# Fitting a minibinder to an ArsR family regulator

Arginine and histidine crowd this site on an ArsR family transcriptional regulator from an unclassified Streptomyces. Their side chains offer charged or polar groups alongside surfaces that can pack, so a binder must somehow divide its own side chains between pairing and covering. All structures here are computed models, and the binding outcomes are predictions drawn from them, not measurements.

Target sequence: MRELTQPAAEEIKIAEIFHALADPVRLQIVAQLADKGRDSCSAVGENIDVHRTTMSHHYRVLRESGVTWTEVEGRTRFVSLRRDDLNARFPGLLDAVLASCTDLG

Starting minibinder: GREELVARIRRFAREEDPTTFDVMDLVYDLMKDLAAEYGITEEEFLYRGGVDEEDAYNFFRTIIDALRELGAYENADEVERLYEFYRQ

A model of the two together, with the target as the first chain:
């Protein structure tokens, strides 16, 4: 299985987080993961009304920024928020984002 | 080039038994490489154009055809759907 590109916690950069979160689809993904916890990429995508093929792009952007962590178990990809890493590196940031996402819908 | 693109798709599809997510990750990596030749990002390629229309068509068609030749029809269909999204 090909290794996924994901930064170490100390390599996460604030500008890359803002880039990753500057998209309504990616904010929906983040909000769903905050509410439901770790889930398969397929299951997360079922609740988001966009082209399925662009979901891979969105997962890549979130993963490479360090907002999410992706694990491969067999043939399934699971995605979760890197809540502990983000809270340690950027106290209060994730909470502020999530508070704003509840206003989206 | 085209030959290198085909070779990467064939090796990946044949040797890795990839899921659709794995194939699409590779496709986006290849889009990033093509976009870089134009001095733009993968995201700019996907949403704003900036790659010559003929180059984009040939890029997607080459991948789709290679996947179909290998019998990876579901993966080829997924890439076809990405191209249709790109065109609109």
């Amino acid at each position: 299985m090909r290794e996924l590109t994901q930064p170490a916690a100390e390599e996460i950069k604030i500008a890359e987080i803002f880039h990753a979160l500057a998209d309504p689809v990616r904010l929906q993904i983040v909000a769903q993961l905050a509410d439901k916890g770790r889930d398969s990429c397929s299951a997360v995508g079922e609740n988001i009304d966009v082209h399925r093929t662009t979901m891979s792009h969105h997962y890549r952007v979130l993963r490479e920024s360090g907002v999410t962590w992706t694990e491969v178990e067999g043939r399934t990809r699971f995605v979760s928020l890197r809540r502990d890493d983000l809270n340690a590196r950027f106290p209060g940031l994730l909470d502020a984002v999530l508070a704003s996402c509840t206003d989206l819908g | 080039g085209r030959e290198e693109l085909v070779a990467r798709i064939r090796r990946f599809a044949r040797e890795e038994d990839p899921t659709t997510f794995d194939v699409m990750d590779l496709v986006y990596d290849l889009m990033k490489d093509l976009a870089a030749e134009y001095g733009i990002t993968e995201e700019e390629f996907l949403y704003r154009g900036g790659v010559d229309e003929e180059d984009a068509y040939n890029f997607f068609r080459t991948i789709i055809d290679a996947l179909r030749e290998l019998g990876a029809y579901e993966n080829a269909d997924e890439v076809e759907r990405l191209y249709e999204f790109y065109r609109q």

Each variant makes one substitution in the best design so far and is compared with it. A substitution is carried forward only where stated.

## Binder helices 1, 2 and 5

How does Phe12→His affect binding relative to the starting design?

Result: It is predicted to underperform by a wide margin. Phe12, in helix 1, lies against target Arg2. With the smaller, more polar histidine, the binder cannot be placed reliably, so no new contacts can be read.

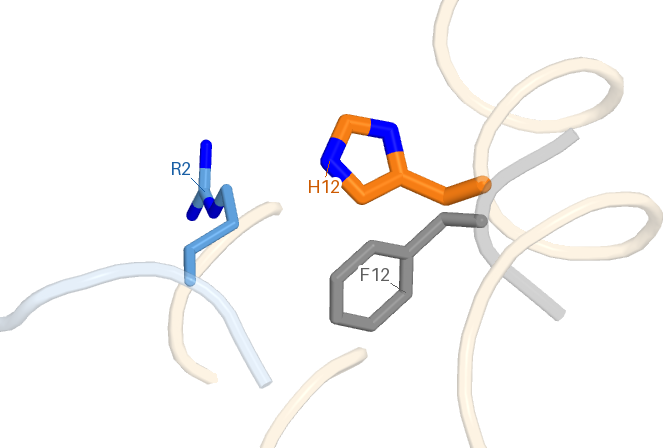
Phe12→His near target Arg2, with the old side chain gray, the new one orange and target residues blue. Only one of the repeated predictions is pictured each time, with dashes for its possible hydrogen bonds; the text counts only contacts that most of the models share.

Is binding impaired by Arg81→Glu?

Result: Not at all; predicted binding improves, and Glu81 is carried forward. In helix 5, the arginine only grazes target Thr53, and the glutamate grazes His51 and Thr53. Such light contacts explain little, but reversing the charge near target Arg52 plausibly turns repulsion into attraction.

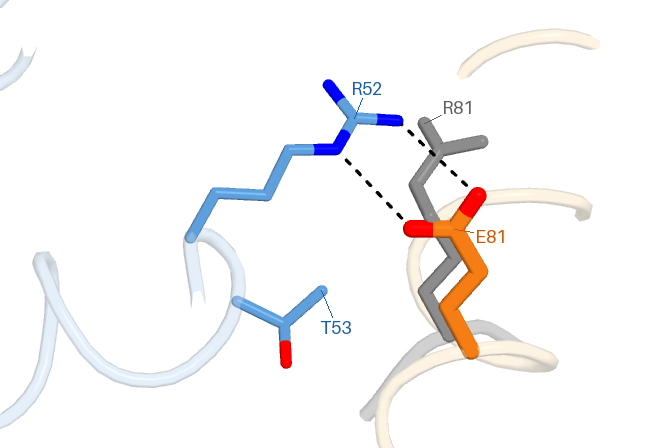
Arg81→Glu beside target Arg52 and Thr53.

Would Asp29→Glu give a stronger or weaker binder?

Result: Much weaker, by prediction. Asp29, in helix 2, forms salt bridges with target Arg2 and Arg60, whereas glutamate merely brushes Arg60. The charge is unchanged, so the extra methylene probably puts the carboxylate out of position.

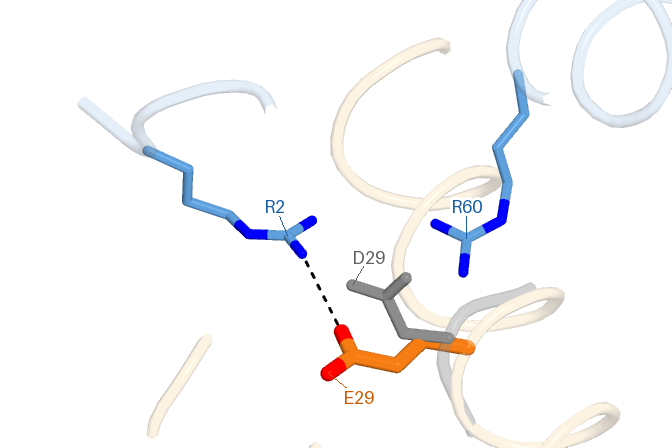
Asp29→Glu with target Arg2 and Arg60.

Does Phe21→Tyr favour or disfavour binding?

Result: It strongly disfavours modelled binding. Phe21, in helix 2, rests on target Cys41 and Arg77. Tyrosine keeps both and also meets target Ser56 and Tyr59, but binder Phe12 leaves target Arg2 and binder Pro18 loses a backbone hydrogen bond to target Arg75. Accommodating the hydroxyl may shift the binder.

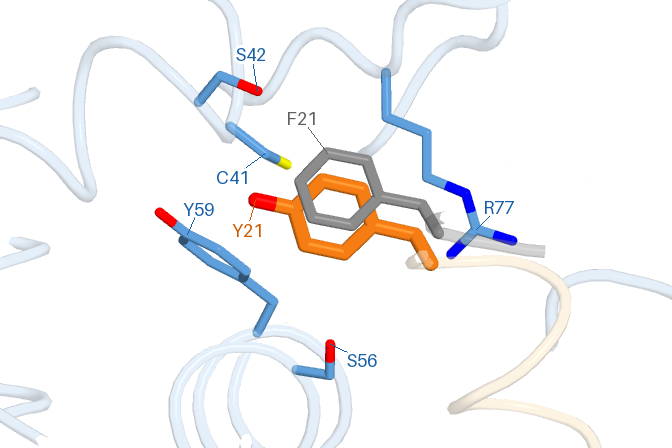
Phe21→Tyr among target Cys41, Ser42, Ser56, Tyr59 and Arg77.

Which word fits the Phe12→Glu variant's binding: stronger or weaker?

Result: Weaker, in the prediction. Glutamate preserves the packing on target Arg2 and adds a salt bridge to it. However, binder Pro18 and Thr19 lose target Arg75, and binder Phe21 loses target Cys41. Since histidine also fares poorly, the hydrophobic ring may help hold the binder in shape.

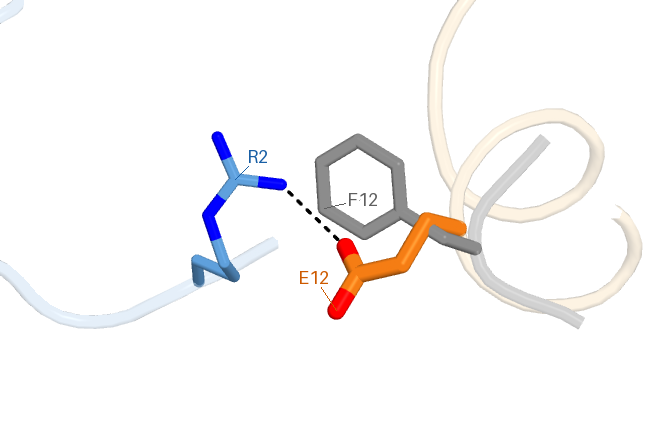
Phe12→Glu beside target Arg2.

## The histidine patch and other parts of the interface

How does Glu43→Tyr compare with the best design so far?

Result: It is expected to fall far short. Glu43, in helix 3, packs against target His57, although it sits near the like charge of target Asp23. Tyrosine removes that repulsion but hardly reaches His57, and binder Asp25 and Asp29 lose salt bridges to target Arg60 and Arg2, respectively. The bulky ring seems a poor fit.

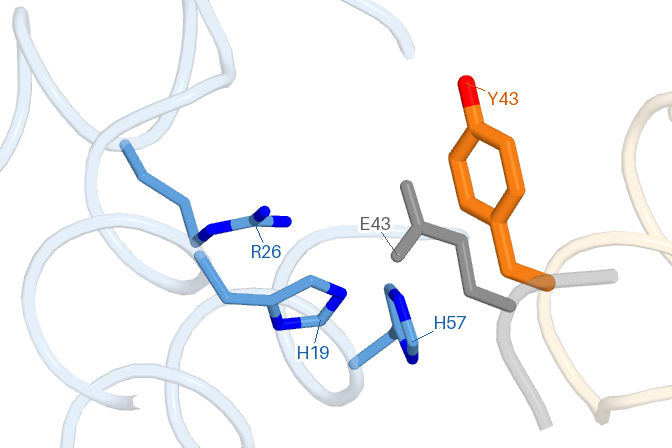
Glu43→Tyr near target His19, Arg26 and His57.

Does Ala13→Val impair binding?

Result: No, predicted binding is about the same, and Ala13 stays. Neither side chain at this helix 1 position touches the target consistently. Binder Glu78 gains a salt bridge to target Arg52 while binder Asp25 loses its bonds to target Arg60, so contacts can shift without changing the outcome.

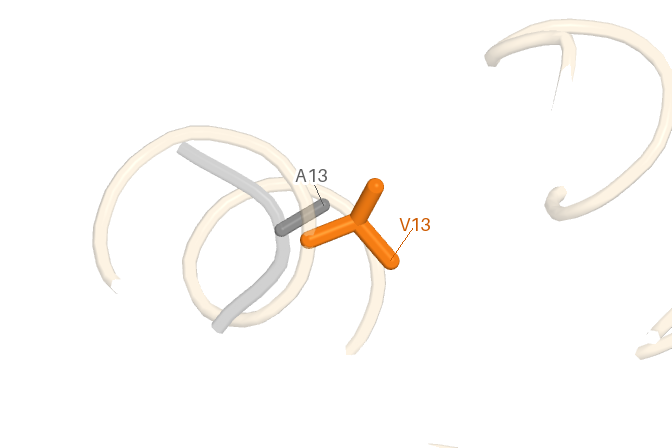
Ala13→Val, with no target residue close enough to draw.

If Phe21→Lys were made, would the binder be stronger or weaker?

Result: It is expected to be far weaker. The ring's packing on target Cys41 and Arg77 disappears, and lysine finds no lasting partner. Binder Asp17 and Pro18 also lose their bonds to target Arg75. A positive charge is probably unwelcome between these arginines.

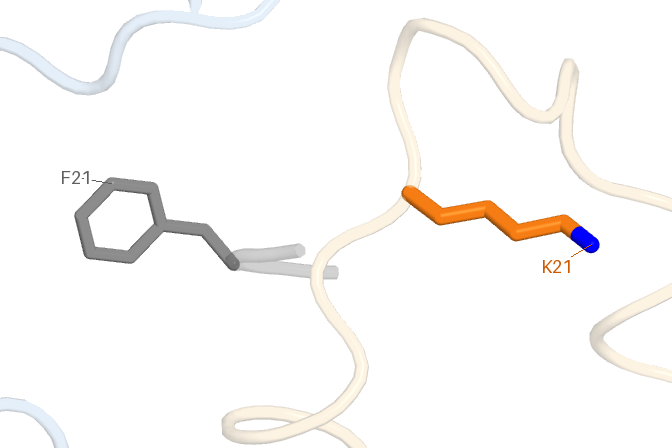
Phe21→Lys, with the old binder laid onto the new pose and no target residue close enough to draw.

Is Glu81→His favourable or unfavourable for binding?

Result: It is predicted to be unfavourable. Histidine packs on target Thr53, which glutamate only skims, but binder Tyr28 and Glu42 lose hydrogen bonds to target Thr53 and His57, respectively. Glutamate outdoes both histidine and arginine here, suggesting that negative charge matters more than close packing.

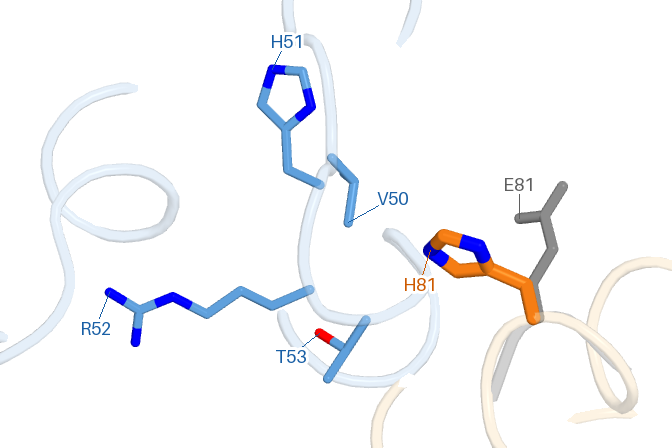
Glu81→His near target Val50, His51, Arg52 and Thr53, with the old binder laid onto the new pose.

## Around target Arg75 and Arg77

Stronger or weaker: which describes the Asp22→Gln variant?

Result: Far weaker, as computed. Asp22, in helix 2, forms a salt bridge with target Arg77. Glutamine is longer and neutral, and the model no longer settles on a dependable complex. That charge pair may help position the binder.

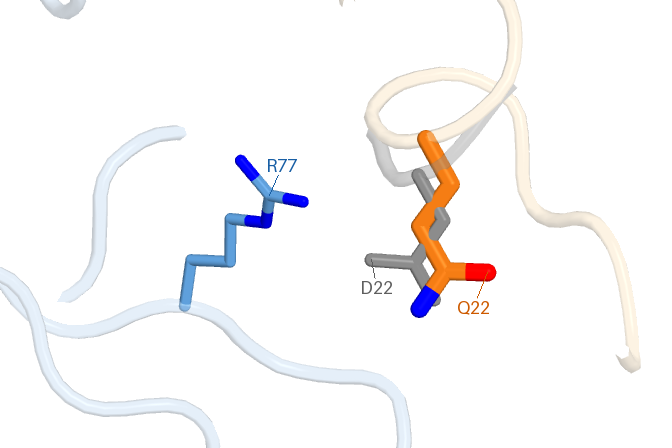
Asp22→Gln facing target Arg77.

What does Phe21→Asp do relative to the best design so far?

Result: It is predicted to underperform. Aspartate still packs on target Arg77 but gives up Cys41. Its charge may suit the arginine, which would explain a smaller setback than with lysine or tyrosine, but none of these matches the plain hydrophobic ring.

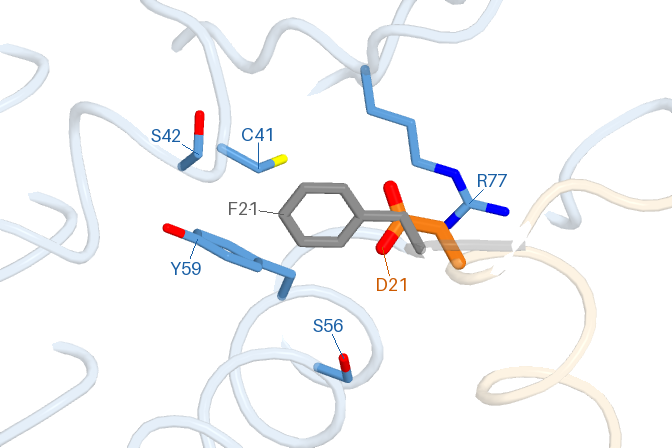
Phe21→Asp among target Cys41, Ser42, Ser56, Tyr59 and Arg77.

Is binding impaired by Thr19→Asp?

Result: Yes, predicted binding suffers. Thr19, in the loop before helix 2, nestles against target Arg75. Aspartate makes only glancing contact with Arg75 and Arg77 and bridges to neither. It apparently surrenders useful packing without gaining an ion pair.

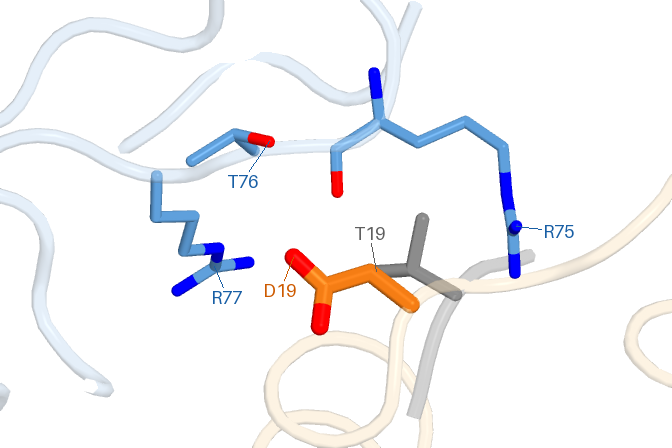
Thr19→Asp beside target Arg75, Thr76 and Arg77.

## Along the target helix from Arg52 to Arg60

Would you call the Glu42→Leu variant a stronger or weaker binder?

Result: Much weaker, according to the model. Glu42, in helix 3, packs against and hydrogen-bonds to target His57 while forming a salt bridge with Arg60. Leucine can make neither polar interaction and keeps no regular contact, which likely accounts for the drop.

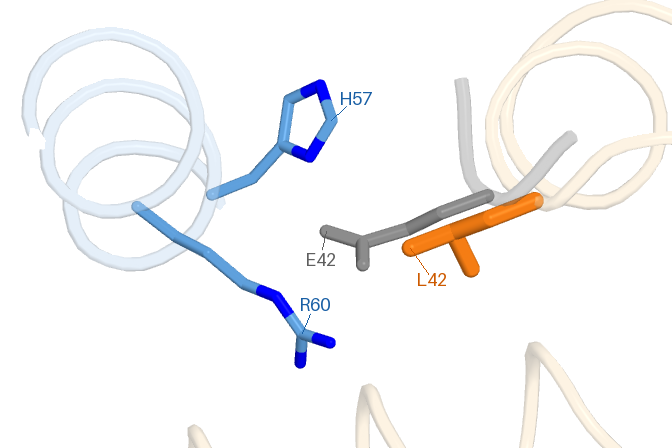
Glu42→Leu with target His57 and Arg60.

Does Phe85→Glu work for or against binding?

Result: It works heavily against predicted binding. Phe85, in helix 5, covers target His51 and Thr54, whereas glutamate scarcely reaches Thr54. Binder Glu42 also loses hold of target His57. This patch seems to need a broad nonpolar surface.

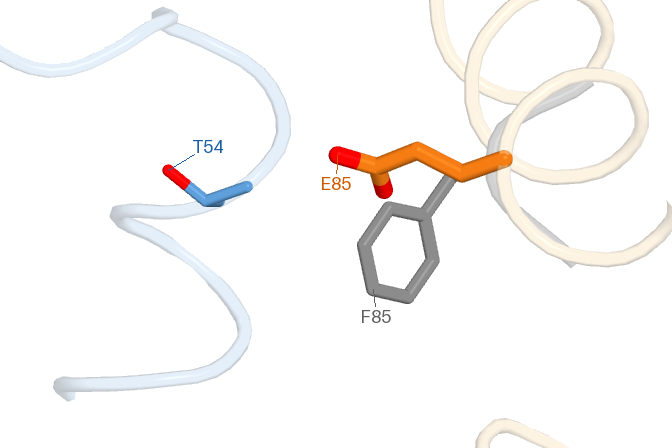
Phe85→Glu near target Thr54, with the old binder laid onto the new pose.

Which fits the Glu78→Leu variant's binding: stronger or weaker?

Result: Stronger, by prediction, and Leu78 joins Glu81 in the best design so far. Glutamate at this helix 5 position only brushes target Thr53, while leucine packs on both Arg52 and Thr53. Arginine has a hydrocarbon stem and threonine a methyl group, so nonpolar cover plausibly suits both.

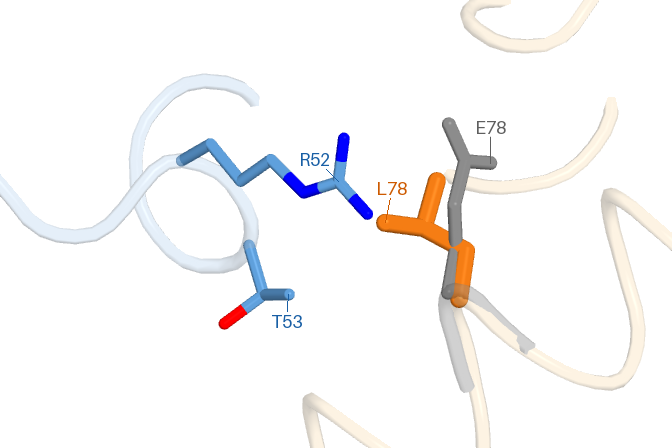
Glu78→Leu against target Arg52 and Thr53.

How does Leu82→Val measure up to the best design so far?

Result: It is predicted to bind less well. Both side chains pack on target Thr53, but with valine the neighbouring binder Leu78 loses that contact. The shorter, β-branched residue, which is also less suited to helices, may seat helix 5 less snugly.

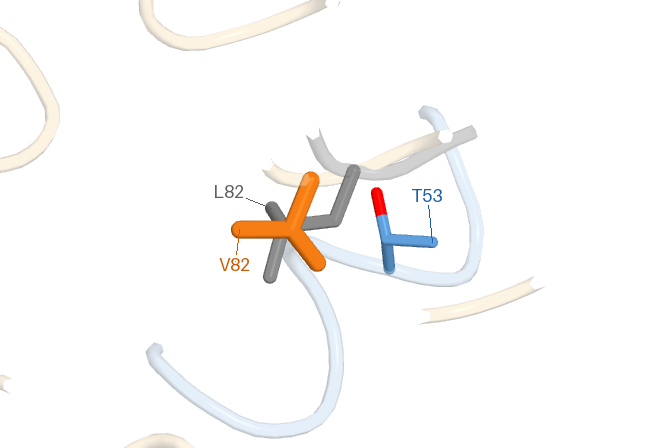
Leu82→Val beside target Thr53.

## Binder helix 2 and the arginine cluster

Does Asp22→Arg impair binding?

Result: Yes, severely, in the prediction. The salt-bridge partner of target Arg77 becomes a like charge, and no trustworthy binding arrangement emerges. Together with the glutamine variant, this suggests that the position needs an acid.

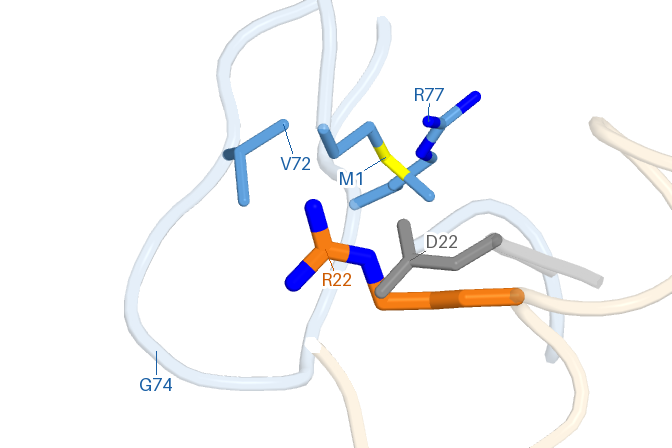
Asp22→Arg near target Met1, Val72, Gly74 and Arg77.

If Asp25→Arg were made, would binding be stronger or weaker?

Result: It is expected to be far weaker. Asp25, in helix 2, forms salt bridges with target Arg60, Arg63 and Arg77, plus a backbone hydrogen bond with Arg60. The variant yields no reliable complex, probably because it pushes a long, positive side chain into that cluster.

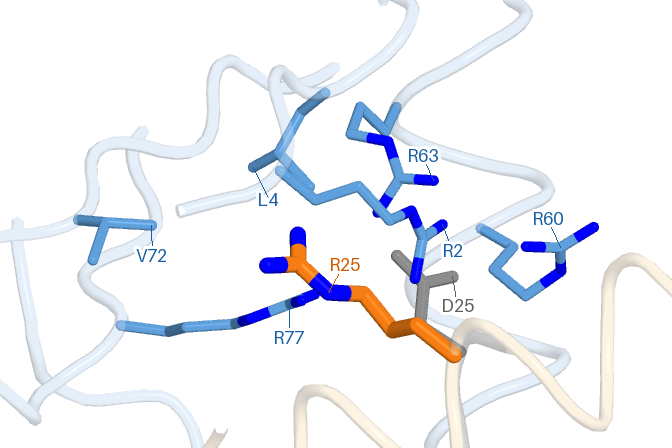
Asp25→Arg among target Arg2, Leu4, Arg60, Arg63, Val72 and Arg77, with the variant laid onto the earlier design's pose.

## What the target asks of a binder

The best design overall carries Glu78→Leu + Arg81→Glu. It is predicted to bind far better than the start, with a confidently modelled interface in which binder Glu81 now forms a salt bridge with target Arg52.

Final minibinder: GREELVARIRRFAREEDPTTFDVMDLVYDLMKDLAAEYGITEEEFLYRGGVDEEDAYNFFRTIIDALRELGAYENADLVEELYEFYRQ

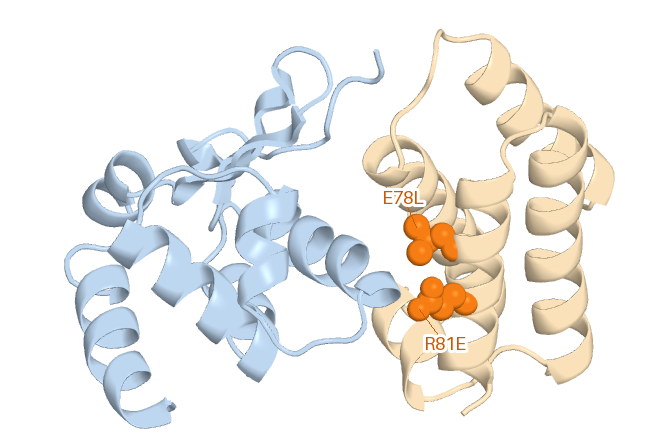
The final complex, with the target pale blue, the binder pale orange and side chains that differ from the start as orange spheres.

The predictions favour well-placed acids facing the target's arginines: binder Asp22 at Arg77, Asp25 amid Arg60, Arg63 and Arg77, the short Asp29 at Arg60, and Glu81 at Arg52. Binder Glu42 and Glu43 serve the patch around target His57. Binder Asp17, Tyr28, Leu46 and Tyr47 also make contacts, but their preferences are untested.

Elsewhere the predictions favour packing: binder Phe21 against target Cys41, Tyr59 and Arg77, Thr19 on Arg75, Leu78 and Leu82 over Thr53, and Phe85 on His51 and Thr54. Phenylalanine is also preferred at binder position 12, although it makes no lasting target contact in the final model.

The models argue against positive charge at binder positions 21, 22, 25 and 81, against lengthening Asp29 or shortening Leu82, and against adding a hydroxyl to Phe21. They also discourage trading packing residues for acids simply because an arginine is nearby.